Researcher: The target is a DNA-directed RNA polymerase specialized sigma24 family protein from Planococcus.

Target sequence: MSIDEQLIRRLADRDKQALSEIYDRYHLLVWNFARRNQADQASCEELVHFVFHELWARPVEFENGRKLAIALIECCKSKMAVQQKMKKCC

Starting minibinder: DDDEEFDDAMEELEERFEQFREFSDAVVAARAAASEGDEEAEEEVAEAVSSFRSFLRQYMSPDMVEETLEWAMLSDAEFERMIEALEEEDA

Modelled complex:
């Protein structure tokens, strides 16, 4: 069982330490992805916060046979797509 | 239900990682200056990386420190290639 799989299972059991460990491992990866795709720093911070909020709320959805790094990036892409659609409606 | 616990945990993490991001931005800026042919900027890259490494060692294992530094050192093109490589492993 990979370290990522162990962390996700601990998170599903509501272990806050697992959240901290995942954040430490992947926050800069997610941040660097957001920075390359968002216009300003506040939007990047919101995207990172959203991704980790979703991870905390629904950790099992991030256990989909892909590496955790990719699942986090896909979550970013999904949020960005929704944001653009909502801006067009407004 | 879990939003309050998440907010508490993230508040502490986000304060710590503001410094992480400042160090990462300093490395990126120094590398950008060096890529413009300023040879004195190469010393600034080395200093920024050394400072970031020292900071990271307070919080993570040596292996994680080096992985984190590698991500911070990547150009936009190198980062995109890394993401593409990870996605291809899903095939």
């Amino acid at each position: 069982m990979s370290i990522d799989e162990q962390l996700i299972r601990r998170l599903a059991d509501r272990d806050k330490q697992a959240l901290s460990e995942i954040y430490d491992r992947y926050h800069l990866l997610v941040w660097n992805f957001a920075r390359r795709n968002q216009a300003d720093q506040a939007s990047c911070e919101e995207l990172v916060h959203f991704v980790f909020h979703e991870l905390w709320a629904r950790p099992v959805e991030f256990e989909n046979g892909r590496k955790l790094a990719i699942a986090l990036i896909e979550c970013c892409k999904s949020k960005m797509a929704v944001q653009q659609k909502m801006k067009k409606c407004c | 239900d879990d939003d309050e616990e998440f907010d508490d945990a993230m508040e502490e993490l986000e304060e710590r990682f503001e410094q992480f991001r400042e160090f990462s931005d300093a490395v990126v800026a120094a590398r950008a200056a060096a890529s413009e042919g300023d040879e004195e900027a190469e010393e600034e890259v080395a200093e920024a990386v050394s400072s970031f490494r020292s900071f990271l060692r307070q919080y993570m294992s040596p292996d994680m420190v080096e992985e984190t530094l590698e991500w911070a050192m990547l150009s936009d093109a190198e980062f995109e290639r890394m993401i593409e490589a990870l996605e291809e492993e899903d095939a």

Modeller: All structures and outcomes here are computed predictions, with no binding measured.

Researcher: The first trial is F6Y+L13K+D25Q. Binder Phe6 sits against target Leu19, His49, Phe52, His53 and Trp56, Leu13 against target Ser20 and Tyr23, and Asp25 grazes target Trp31 and Arg35. What happens?

Modeller: It scores level with the start, which remains the current lead. Tyr6 keeps the same neighbours, and Lys13 adds a hydrogen bond to target Ser20 and a salt bridge to target Asp24. Contacts lost elsewhere may offset these gains.

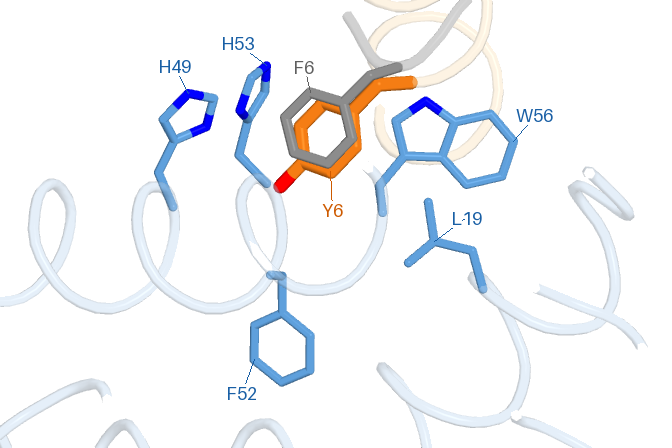
F6Y beside target Leu19, His49, Phe52, His53 and Trp56, with the old side chain gray, the new one orange and target residues blue. These views use one predicted model apiece and draw its polar contacts as dashes; the description keeps to bonds found in a majority of the models.

Researcher: What about D90E, where the binder's tail rests on target Arg66?

Modeller: No change in binding is predicted, so Asp90 stays. The longer glutamate also reaches target Ile70, apparently to little effect.

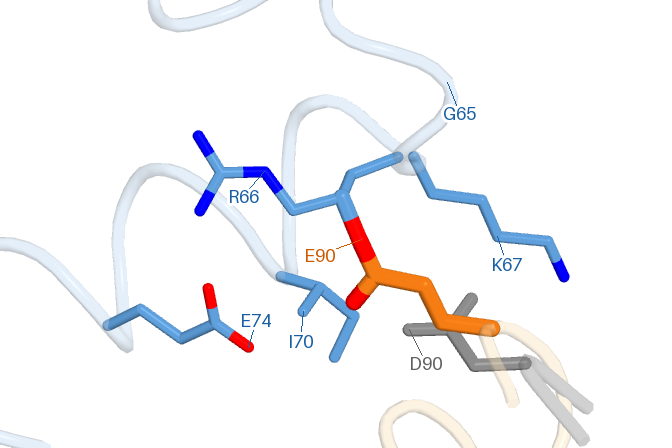
D90E with target Gly65, Arg66, Lys67, Ile70 and Glu74.

Researcher: In the binder's fourth helix, Phe79 contacts target Leu29, Asn32, Phe33 and Arg36. How does F79H fare?

Modeller: It scores about the same and is not kept. The smaller, more polar ring retains only target Leu29 and Asn32, but new salt bridges elsewhere may compensate.

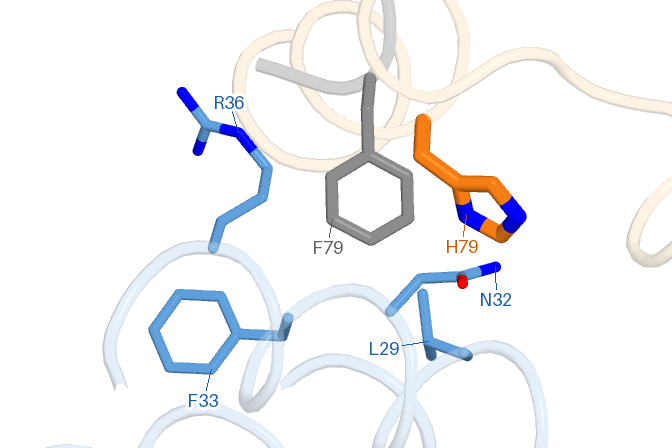
F79H with target Leu29, Asn32, Phe33 and Arg36.

Researcher: Next is A9V+A91N. Ala9, in the binder's first helix, just brushes target Leu19, and the terminal Ala91 has no lasting contact.

Modeller: The pair is predicted to strengthen binding and becomes the current lead. Val9 nestles against target Lys16, Leu19 and Ser20, while Asn91 stays free. The branched side chain probably fills space that alanine leaves empty, though neither mutation is tested alone.

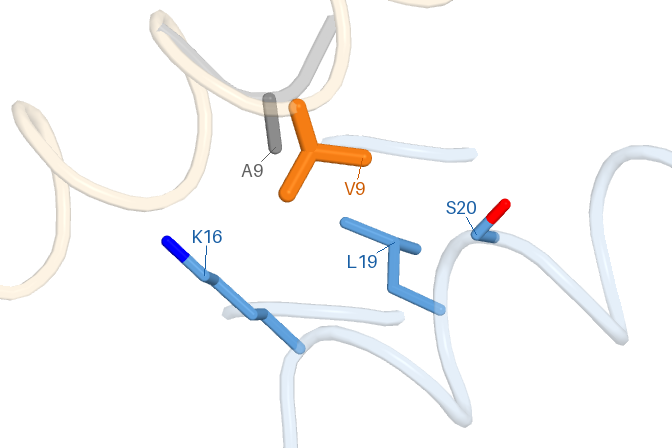
A9V with target Lys16, Leu19 and Ser20.

Researcher: Binder Glu89 forms a salt bridge with target Lys67. What does E89D do?

Modeller: Predicted binding holds steady, and Glu89 stays. Aspartate makes the same bridge, so either acid seems to serve in this loop.

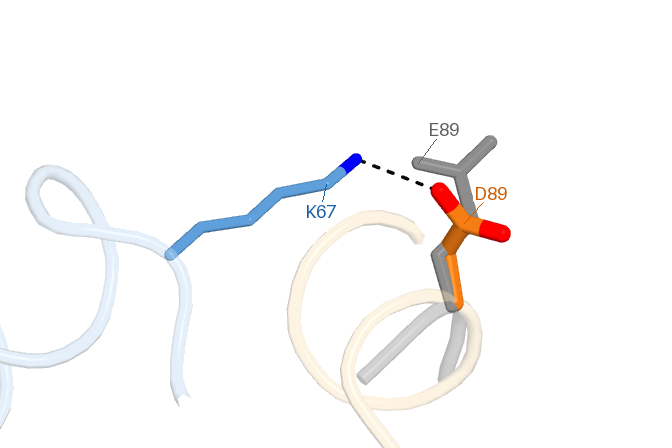
E89D with target Lys67.

Researcher: And Y59L+I83L? Binder Tyr59 skims target Asp24, and Ile83 leans on target Ile73.

Modeller: That scores alongside the current lead and is set aside. Leu59 has no regular partner, while Leu83 adds target Phe33. Binder Asp2 loses its bonds to target Arg14 and Trp56, perhaps cancelling any benefit.

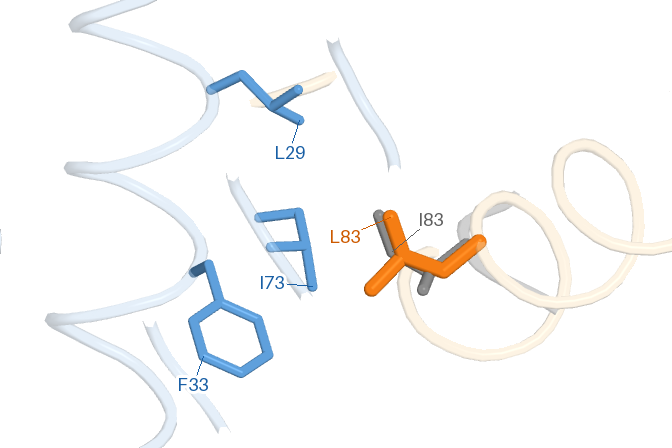
I83L with target Leu29, Phe33 and Ile73.

Researcher: Ala72, in the binder's third helix, makes no consistent target contact. What comes of A72I?

Modeller: It is expected neither to help nor to hurt, so alanine remains. Isoleucine only grazes target Asn32 and Arg36, probably burying little surface.

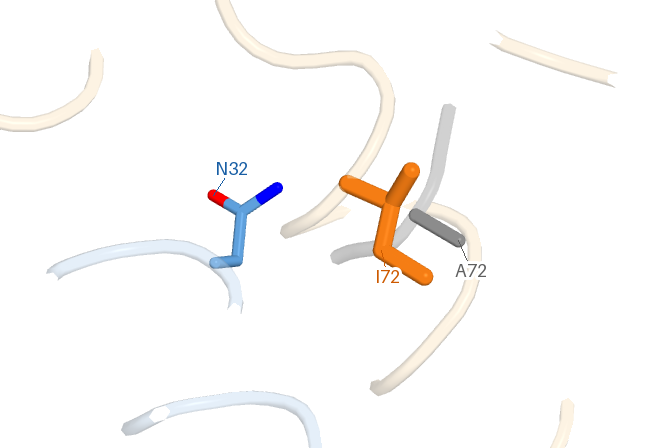
A72I with target Asn32.

Researcher: Now D1N+D2G+I83L. Binder Asp1 is free, Asp2 has a salt bridge to target Arg14 and a backbone hydrogen bond to target Trp56, and Ile83 touches target Ile73.

Modeller: The prediction is essentially unchanged, and none is adopted. Gly2 gives up the salt bridge but keeps the backbone bond, which needs no side chain. Leu83 again reaches target Phe33 without a net gain.

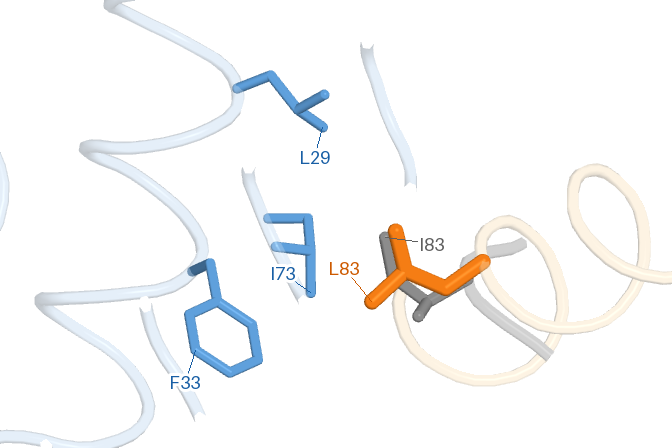
I83L with target Leu29, Phe33 and Ile73.

Researcher: How about M10L+M64E+F79L? Binder Met10 lies on target Tyr23, Met64 on target Arg25, and Phe79 on target Leu29, Asn32, Phe33 and Arg36.

Modeller: They score even with the current lead, which stands. Leu10 holds its contact, Glu64 hardly meets its neighbour, and Leu79 keeps only target Asn32. A new salt bridge from binder Glu80 to target Arg36 may make up for the lost packing.

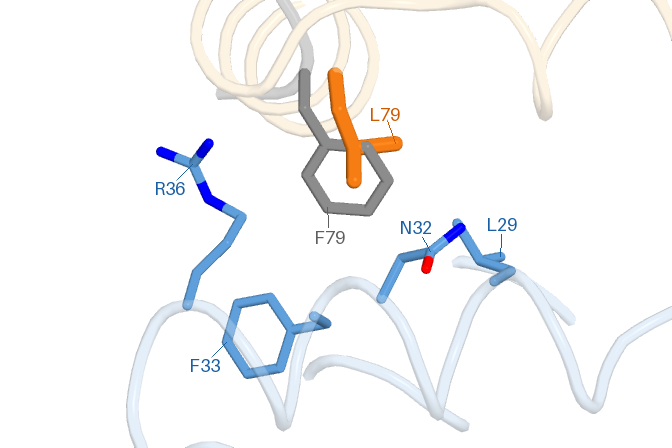
F79L with target Leu29, Asn32, Phe33 and Arg36.

Researcher: Then D1N+Y59H+E87A. Binder Asp1 is free and Tyr59 skims target Asp24. Glu87 touches target Ile70, pairs with target Lys77 and lies near target Glu74.

Modeller: This is predicted to stabilize the complex, and all three carry forward. Asn1 and His59 have no steady partners, while Ala87 still meets target Ile70. Relieving repulsion from target Glu74 may outweigh the lost salt bridge, but the trial cannot assign credit to one mutation.

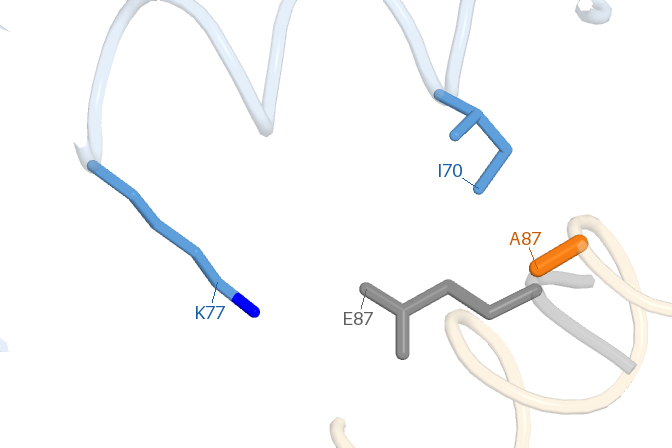
E87A with target Ile70 and Lys77.

Researcher: What of F6Y+M10V? Binder Phe6 still sits among target Leu19, His49, Phe52, His53 and Trp56, and Met10 now spans target Tyr23 and Phe52.

Modeller: Binding is predicted to stay much the same, so neither is kept. Tyr6 adds hydrogen bonds to the target backbone at His49 and His53, while the short Val10 loses contact. The effects may cancel.

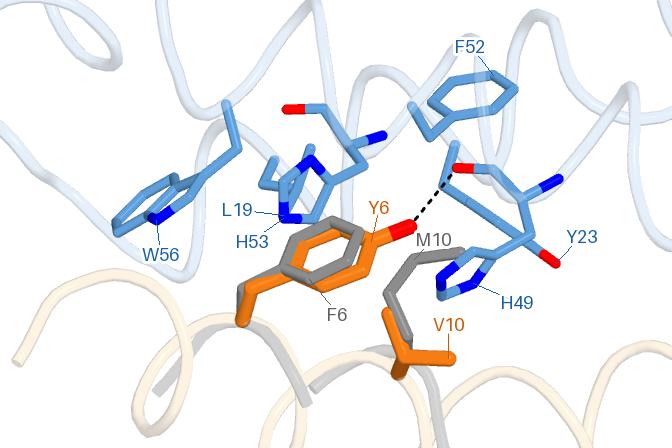
F6Y and M10V with target Leu19, Tyr23, His49, Phe52, His53 and Trp56.

Researcher: Next comes F17N+D76Q+L86V. Binder Phe17 covers target Tyr23, Asp24 and His27, Asp76 pairs with target Arg36, and Leu86 meets target Ile70.

Modeller: It scores neither above nor below the current lead and is dropped. Asn17 hydrogen-bonds to target Asp24, the neutral Gln76 loses the salt bridge, and Val86 adds target Lys67. These look like roughly even trades.

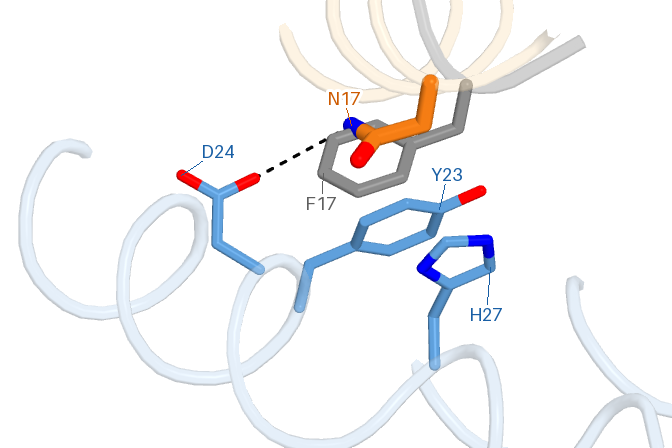
F17N with target Tyr23, Asp24 and His27.

Researcher: Binder Met64 rests on target Arg25. What does M64L bring?

Modeller: This mutation is predicted to boost binding and joins the current lead. Yet Leu64 has no steady target contact here, and binder Asp63 loses its salt bridge to target Arg25. The contacts do not explain the gain.

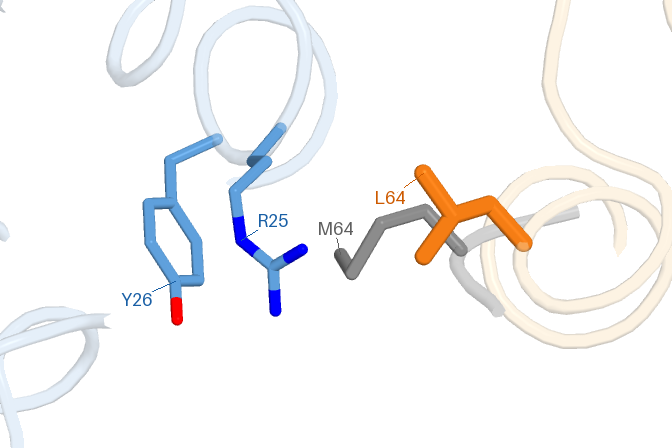
M64L with target Arg25 and Tyr26.

Researcher: And L74A+A87G? The backbone of binder Leu74 hydrogen-bonds to target Arg36, and Ala87 touches target Ile70.

Modeller: Together they are expected to hurt, and both are discarded. Ala74 keeps the backbone bond, but Gly87 nearly loses touch with target Ile70. Glycine may loosen the helix, or trimming Leu74 may weaken the binder's own packing.

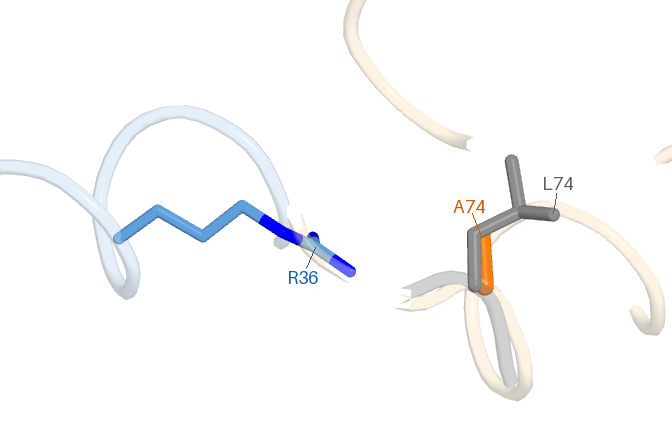
L74A with target Arg36.

Researcher: Binder Ser24 hydrogen-bonds to target Asn32. How does S24H do?

Modeller: It is predicted to diminish binding, so serine stays. Histidine keeps the bond and presses against target Trp31 and Asn32, but binder Asp25, Trp71 and Asp76 each lose packing. The ring probably crowds its neighbours.

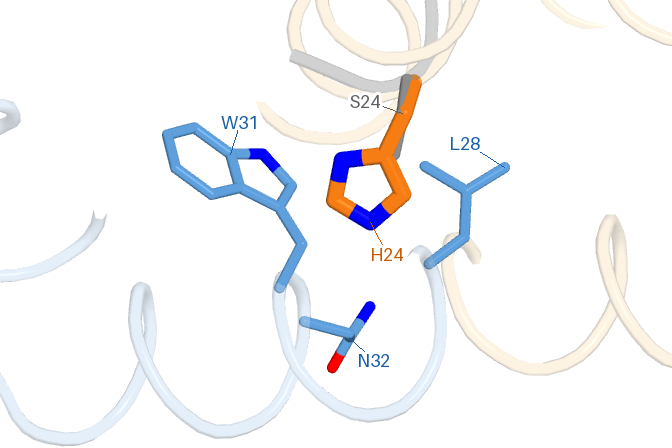
S24H with target Leu28, Trp31 and Asn32.

Researcher: What about D90P? Binder Asp90 now only brushes target Gly65.

Modeller: It scores above the current lead and is kept. Pro90 merely grazes target Lys67, but binder Leu86 now packs against that lysine, and Asn91 against target Arg66. Proline's restricted backbone may settle the tail in place.

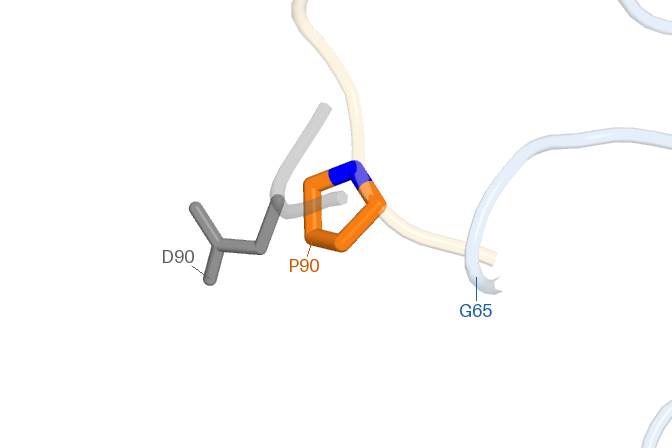
D90P with target Gly65.

Researcher: Which design is best overall?

Modeller: That one, carrying D1N+A9V+Y59H+M64L+E87A+D90P+A91N. It scores far above the start, and its interface is predicted with confidence.

Final sequence: NDDEEFDDVMEELEERFEQFREFSDAVVAARAAASEGDEEAEEEVAEAVSSFRSFLRQHMSPDLVEETLEWAMLSDAEFERMIEALAEEPN

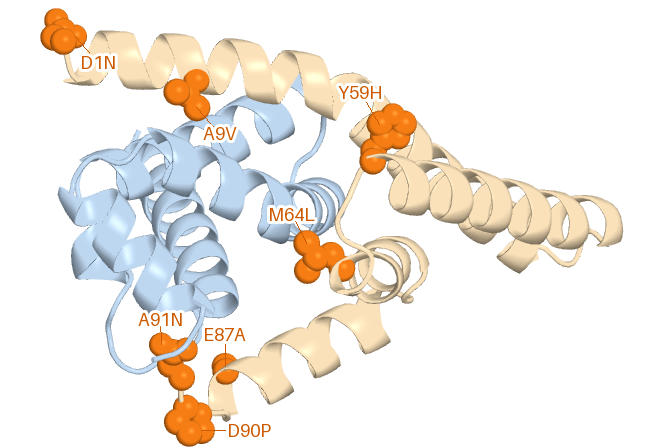
The final complex, with the target pale blue, the binder pale orange and side chains that differ from the start as orange spheres.

Researcher: What does this target want from a binder?

Modeller: The predictions favor hydrophobic packing along the binder's first helix: an aromatic ring at position 6 against target Phe52 and Trp56, valine at 9 beside target Leu19, and Met10, Leu13 and Phe17 around target Tyr23. Binder Phe20, Trp71 and Phe79 cover target Leu28, Leu29 and Phe33, while Ile83 and Leu86 meet target Ile73 and Ile70. Several tolerate substitution, including positions 17 and 79.

Complementary charges line the edges, with binder Arg16 facing target Asp24, and acids at 2, 76 and 89 facing target Arg14, Arg36 and Lys67, though adding salt bridges does not reliably improve the prediction. The models also favor leucine at 64, proline at 90, a small polar residue at 24 and, less certainly, alanine at 87. They argue against a bulky ring at 24, against trimming 74 and 87 together, and tentatively against an acid close to target Glu74.